# Editing a minibinder against a UspA domain-containing protein

The target was a UspA domain-containing protein.

Target sequence: MFTFVVGIDTDVGRAETQAETIASMPLEADEVTAVLVHSFAENREGGTVEQVKSVRVAQSRLEDAGIEVTPEGYGGDAAKAILNVADDYDADQIVVAGRKRTPTGKVLFGSVTQSVILDTERPVLVCSGDD

Starting minibinder sequence: HYVKKAYISPNNKLPGTHPIDYEPKTFELDDEEDEDDKLFYFEWVVQKDGKISALDVYAESDNVLEATAELTRLLRKETGADAVAITNIKFIR

Structure prediction before any mutation:
């Protein structure tokens, strides 16, 4: 079983890009599972993560591809939440969205993405953040 | 090995990155070729000593997901980077 841990913020377009990138890979869907991690701005955990539109959109896209999805909600620091969930599930790959290219082509990472990249040895895929 | 063959070269044209002095290199990690092997392109960034550089990787593999783990380890070893990440994946053929 190959496990993705996917950091989902509130932006629907970024979440769609992350889900589509995973779903479009030449993979066997019954050998893949995805854990969607969303960190709420306030220190709260749990029960409303399925109400977050970006999470619902990503979950729907992945499930349409036949991939099993587990949404997880946390309060507090998003990078720490992503890293902790990746450790808990022994993730095979982390997926974040926070890569932007400026009009001159310069690559920029958001602070969450940069923190995740620096603090893990797991493979990290950084999807486009262009909304 | 899930990666059968990999070609790694600098992408020193990506604006905003620090040029990397890496000699383009081919790795033949498995002698047995399979007609089911596919060719993938990966755009990578590596971070070392606070500087971000980019590399192009072309890899032959029958399992793109497992290839990402092998390439992550390979690039860390080859560059000595503190961190590596994939910023683009393309299926070529």
């Amino acid at each position: 079983m190959f496990t993705f841990v996917v950091g989902i913020d509130t932006d629907v377009g970024r979440a769609e890009t992350q889900a589509e990138t995973i779903a479009s890979m030449p993979l066997e869907a019954d050998e893949v599972t995805a854990v969607l991690v969303h960190s709420f701005a306030e220190n709260r955990e749990g029960g409303t993560v399925e109400q977050v539109k970006s999470v619902r959109v990503a979950q729907s896209r992945l499930e349409d591809a036949g991939i099993e999805v587990t949404p997880e909600g946390y309060g507090g620091d998003a990078a720490k939440a992503i890293l902790n969930v990746a450790d808990d599930y022994d993730a095979d790959q982390i997926v974040v969205a926070g890569r932007k290219r400026t009009p001159t082509g310069k690559v920029l990472f958001g602070s969450v993405t940069q923190s995740v990249i620096l603090d893990t040895e797991r493979p990290v895929l950084v999807c486009s953040g262009d909304d | 090995h899930y990666v059968k063959k990999a070609y790694i070269s600098p992408n020193n044209k990506l604006p905003g990155t620090h040029p990397i002095d890496y000699e383009p290199k081919t790795f033949e990690l498995d002698d047995e070729e399979d007609e089911d092997d596919k060719l993938f392109y990966f755009e990578w960034v590596v971070q070392k000593d606070g500087k971000i550089s980019a590399l192009d990787v072309y890899a032959e593999s029958d399992n793109v997901l497992e290839a990402t783990a092998e390439l992550t380890r390979l690039l860390r070893k080859e560059t000595g980077a503190d961190a590596v990440a994939i910023t683009n994946i393309k299926f070529i053929r």

Every structure and binding effect described here was computed rather than measured.

## Step 1: L65A

The edit L65A, in the binder's helix 1, left predicted affinity about the same. Leucine had nestled against the target's Phe2, Phe4 and Leu27, whereas alanine reached only Phe2, and binder Thr68 lost its hydrogen bond to target Gln93. The contacts did not explain why these losses cost so little. The starting design remained the parent sequence.

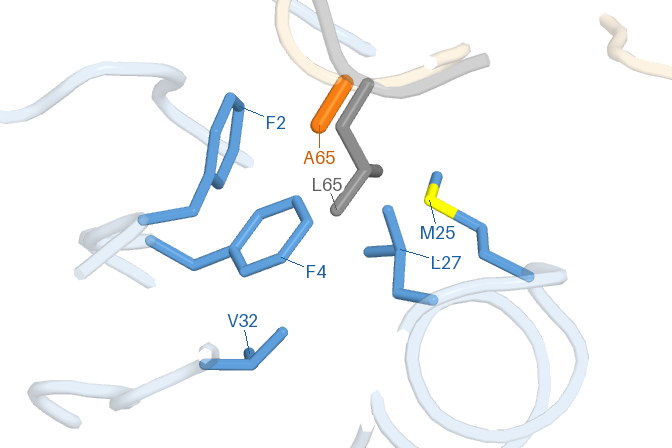
L65A, with the old side chain in gray, the new one in orange, and target residues including Phe2, Phe4 and Leu27 in blue. Throughout, dashed lines are the polar contacts of just the one model drawn; the description keeps to bonds found in a majority of the models.

## Step 2: A83Q and I86W

Together, A83Q and I86W in strand 5 underperformed in silico. In the parent sequence, Ala83 lay against target Ile117 and Leu118, while Ile86 touched target Leu125 and made backbone hydrogen bonds with Val124 and Val126, as paired strands do. The variant could not be placed reliably on the target. Either larger side chain may have crowded this pairing.

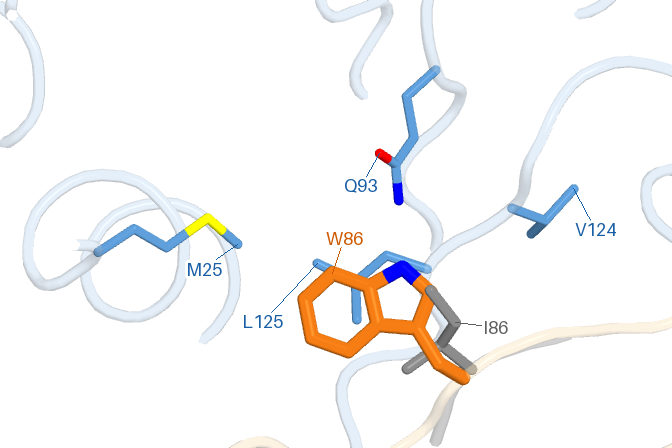
I86W beside target Met25, Gln93, Val124 and Leu125.

## Step 3: T68F and A69M

Computed binding held steady with T68F and A69M in helix 1. Phe68 exchanged threonine's hydrogen bond to target Gln93 for packing against Met25 and Gln93, and Met69 settled on target Pro123, which alanine had only grazed. Added packing may have offset the lost polar contact. Neither edit was kept.

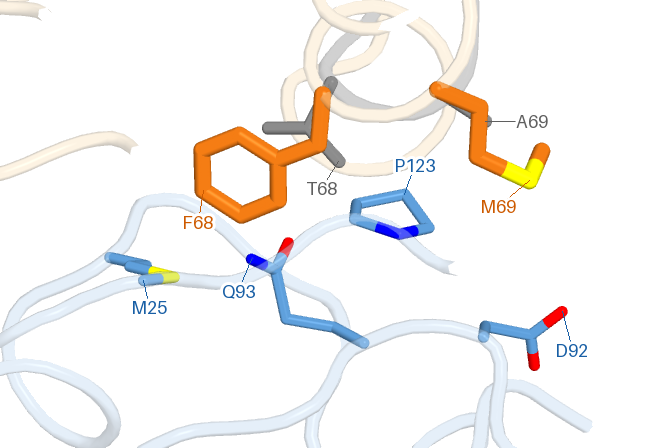
T68F and A69M with target Met25, Asp92, Gln93 and Pro123.

## Step 4: A85V

A85V in strand 5 was level with the parent sequence by the score. Valine retained alanine's contact with target Ile117 and added Val124 and Val126. Polar contacts appeared elsewhere, including a salt bridge from binder Glu43 to target Arg99, but binder Ala83 lost touch with target Leu118. The extra contacts brought no clear advantage, so alanine stayed.

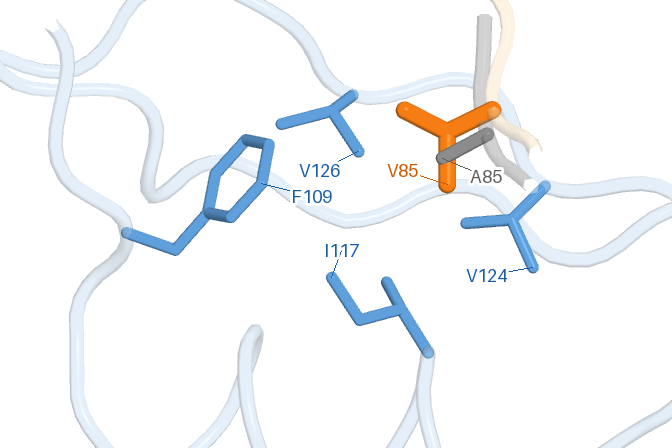
A85V among target Phe109, Ile117, Val124 and Val126.

## Step 5: I52K

With I52K in strand 4, predicted affinity hardly moved. Lysine leaned on target Phe109 as isoleucine had, plausibly through the hydrocarbon part of its side chain. Binder Pro15 gained contact with target Lys106, while binder Ala85 lost target Ile117. The edit was set aside.

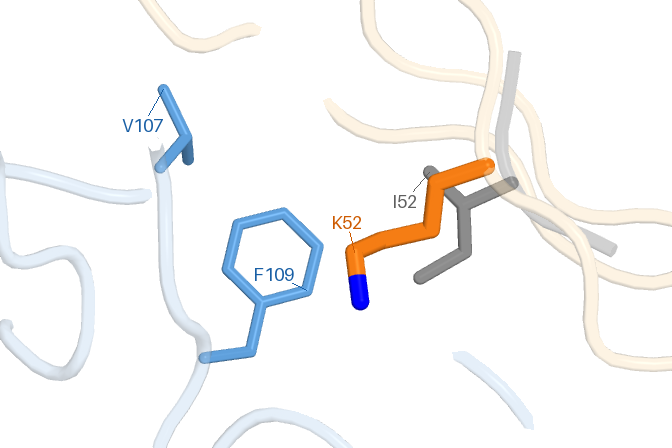
I52K near target Val107 and Phe109.

## Step 6: A83F and T87S

Combining A83F and T87S in strand 5 lowered predicted affinity. Ala83 had faced target Ile117 and Leu118, and Thr87 had rested on target Arg99, but the variant yielded no dependable model of the complex. An oversized ring or the loss of threonine's methyl group could have been responsible.

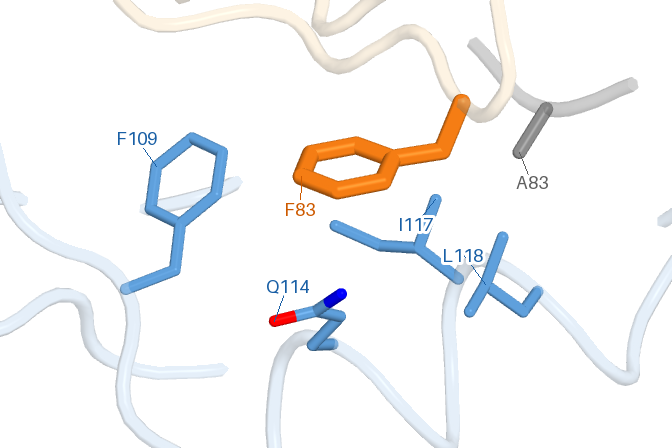
A83F with target Phe109, Gln114, Ile117 and Leu118.

## Step 7: A85W

A85W in strand 5 was inferior by the score. Alanine had touched target Ile117, and with tryptophan the binding arrangement became uncertain. Since valine had been tolerated, this site probably had room for a small branched side chain but not a double ring.

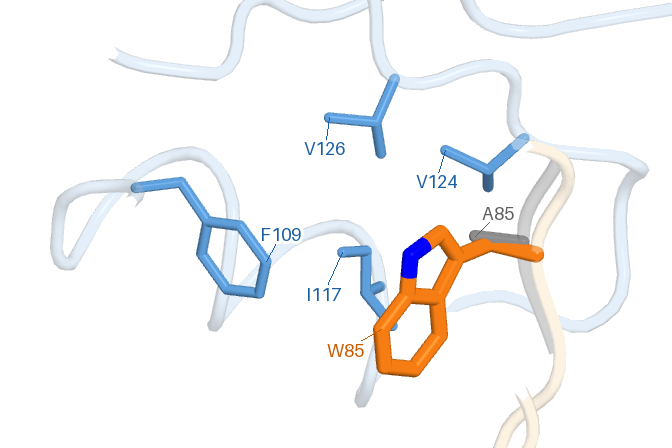
A85W among target Phe109, Ile117, Val124 and Val126.

## Step 8: Q47H and I86L

When Q47H in strand 3 accompanied I86L in strand 5, computed binding went down. Gln47 had only skimmed target Gln114, whereas Ile86 had paired with the target's strand. No trustworthy structure emerged. Leucine suits strands less well than beta-branched isoleucine, a possible cause, although the histidine could also have contributed.

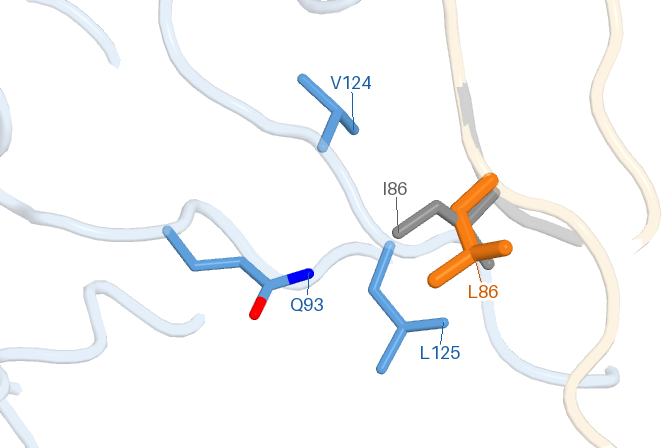
I86L beside target Gln93, Val124 and Leu125.

## Step 9: A83E

On its own, A83E in strand 5 gave far lower predicted affinity. The new contacts could not be established, but alanine had sat against Ile117 and Leu118 on a target helix. A larger, charged side chain would likely fit poorly there and be costly to shield from water.

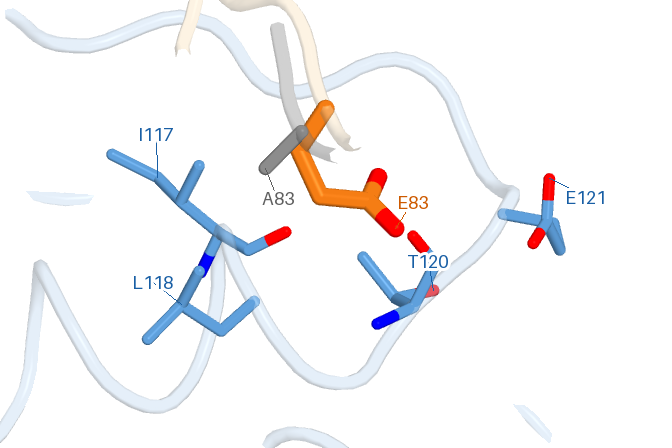
A83E with target Ile117, Leu118, Thr120 and Glu121.

## Step 10: R76L

R76L in helix 1 roughly matched the parent sequence in silico. Arginine had hydrogen-bonded to the backbone of target Thr120. Leucine found no lasting partner, and binder Thr72 lost contact with target Pro123. These interactions seemed dispensable, but without a gain the edit was dropped.

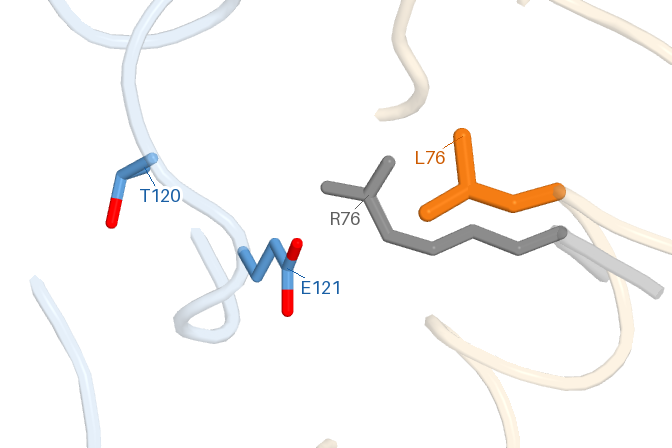
R76L near target Thr120 and Glu121.

## Step 11: E43R and I86L

The pairing of E43R in strand 3 with I86L in strand 5 underperformed in silico. Glu43 had lightly brushed target Arg101, Ile86 had lain along target Leu125, and the variant's placement was unresolved. Repulsion between arginines was conceivable, but I86L had now appeared in two declines, and neither edit was isolated.

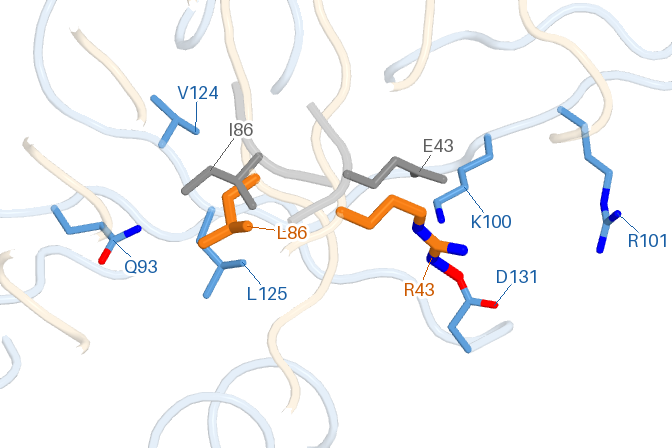
E43R and I86L with target residues including Gln93, Arg101, Val124 and Leu125.

## Step 12: T68Q

T68Q in helix 1 was far superior by the score, and the variant became the parent sequence. Both threonine and glutamine hydrogen-bonded to target Gln93, so the contacts alone did not explain so large a gain. Glutamine's longer side chain, whose amide can both donate and accept hydrogen bonds, may have met its partner with better geometry.

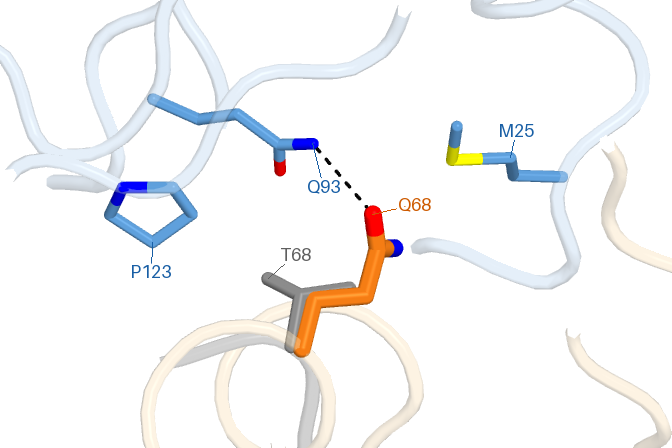
T68Q with target Met25, Gln93 and Pro123.

## Step 13: Q47F

Adding Q47F in strand 3 raised predicted affinity, and the edit was carried forward with T68Q. Glutamine had formed a hydrogen bond to target Gln114 in the parent sequence. Phenylalanine instead spread across target Phe109, Gln114, Ile117 and Leu118, and covering this largely nonpolar patch probably outweighed the lost bond. Binder Ala85 and Thr87 also reached target Val124 and Phe109, respectively, and binder Arg76 traded its bond to target Thr120 for a salt bridge with Glu121.

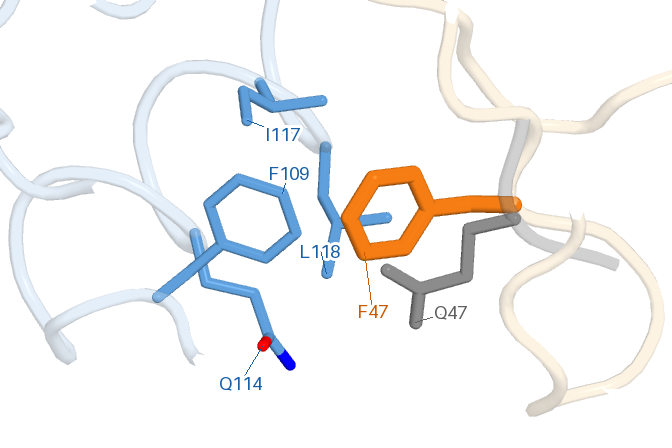
Q47F with target Phe109, Gln114, Ile117 and Leu118.

## Step 14: I86F

After I86F in strand 5, computed binding fell. Phenylalanine preserved the backbone pairing and the contact with target Leu125, and added packing against Gln93 and Val124. Although binder Glu43 gained a salt bridge to target Arg99, binder Val64, Leu65 and Arg76 lost their respective interactions with target Met25, Leu27 and Glu121. The ring may have nudged helix 1 out of position.

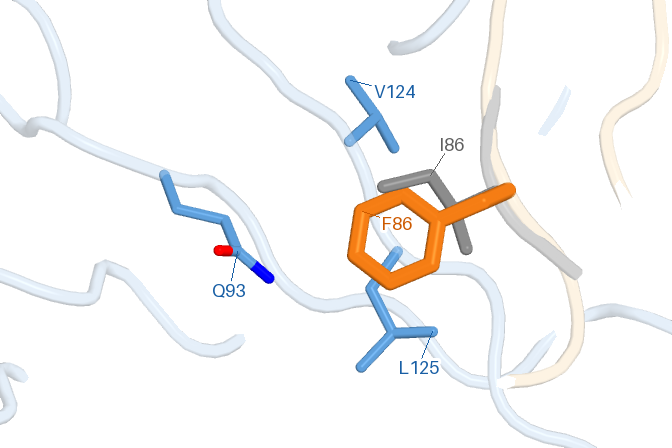
I86F beside target Gln93, Val124 and Leu125.

## Step 15: A83W

The strand 5 edit A83W was far inferior to the parent sequence by the score. Alanine had fitted against target Ile117 and Leu118, whereas tryptophan left no convincing bound arrangement. Because a charged and an aromatic replacement had each fared poorly alone, lack of space was the simplest shared explanation.

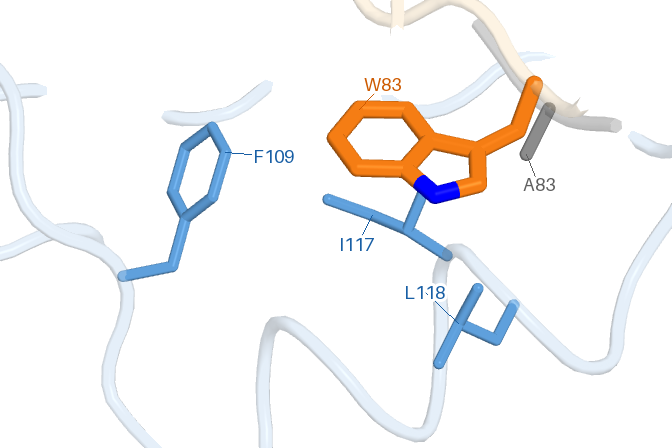
A83W with target Phe109, Ile117 and Leu118.

## Step 16: K38Q and A69I

With K38Q in strand 3 and A69I in helix 1, the design outperformed the parent sequence in silico, and both edits were kept. Ile69 packed against target Phe2 and Pro123, where alanine had scarcely reached Pro123. Gln38 just grazed target Pro26, and lysine had had no consistent contact. The added nonpolar packing looked the likelier cause, but neither edit was tried alone. Binder Arg76 also gained packing against target Glu121.

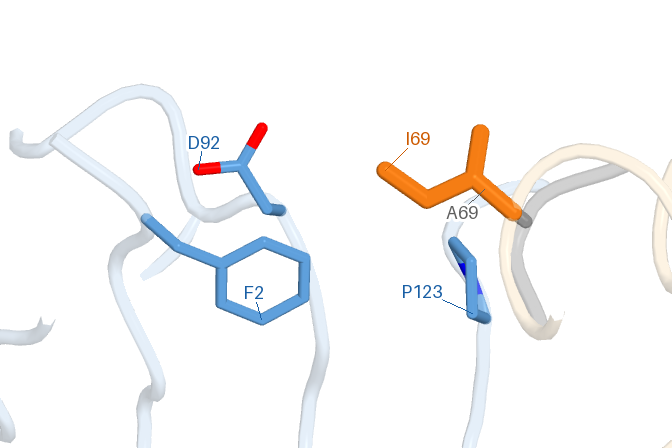
A69I with target Phe2, Asp92 and Pro123.

## Step 17: I86F

Repeated on the updated parent sequence, I86F again lowered predicted affinity. As before, the backbone bonds survived and the ring touched target Gln93, Val124 and Leu125. This time binder Ile89 lost contact with target Leu125. In both backgrounds, the extra bulk seemed to come at the expense of contacts elsewhere.

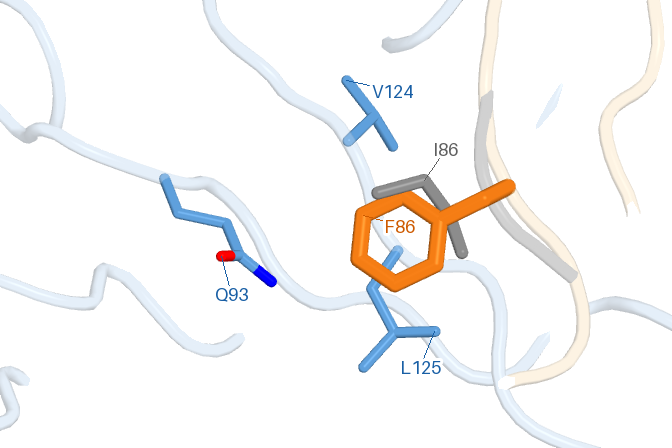
I86F with target Gln93, Val124 and Leu125.

## Step 18: V45L

V45L in strand 3 made no appreciable difference to computed binding and was not adopted. Leucine, like valine, rested on target Phe109, but binder Ile52 lost that ring and binder Phe47 lost target Gln114. Binder Pro15 gave up a backbone bond to target Val107 while gaining contact with Thr104. The longer side chain apparently just redistributed the packing.

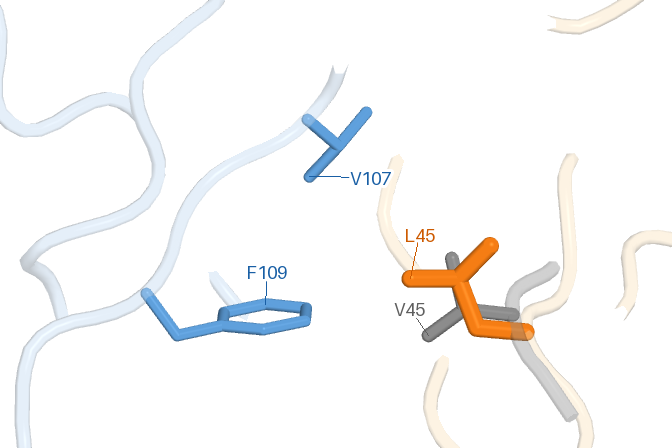
V45L near target Val107 and Phe109.

## The final design

The best design carried K38Q, Q47F, T68Q and A69I. Its predicted affinity was far higher than that of the starting design, and its interface was modelled with confidence.

Final sequence: HYVKKAYISPNNKLPGTHPIDYEPKTFELDDEEDEDDQLFYFEWVVFKDGKISALDVYAESDNVLEAQIELTRLLRKETGADAVAITNIKFIR

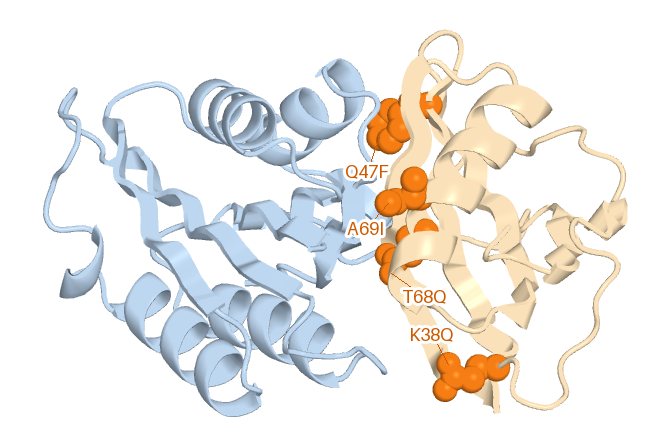
The whole final complex, with the target in pale blue, the binder in pale orange, and the side chains changed by K38Q, Q47F, T68Q and A69I as orange spheres.

## What the predictions favored

The predictions favored a binder whose strand 5 paired with the target backbone at Val124 and Val126, with isoleucine at binder position 86, alanine at 83, and alanine or valine at 85. Around that strand, they preferred glutamine at 68 to hydrogen-bond with target Gln93 and phenylalanine at 47 to cover target Phe109, Ile117 and Leu118. Isoleucine at 69, against target Phe2 and Pro123, was favored in combination with glutamine at 38. Binder positions 45, 52, 65 and 76 tolerated the replacements tried, without benefit.

The choices to avoid were bulk or negative charge at binder position 83, tryptophan at 85 and phenylalanine at 86. Leucine and tryptophan at 86 were also suspect, though they were tested only alongside other edits.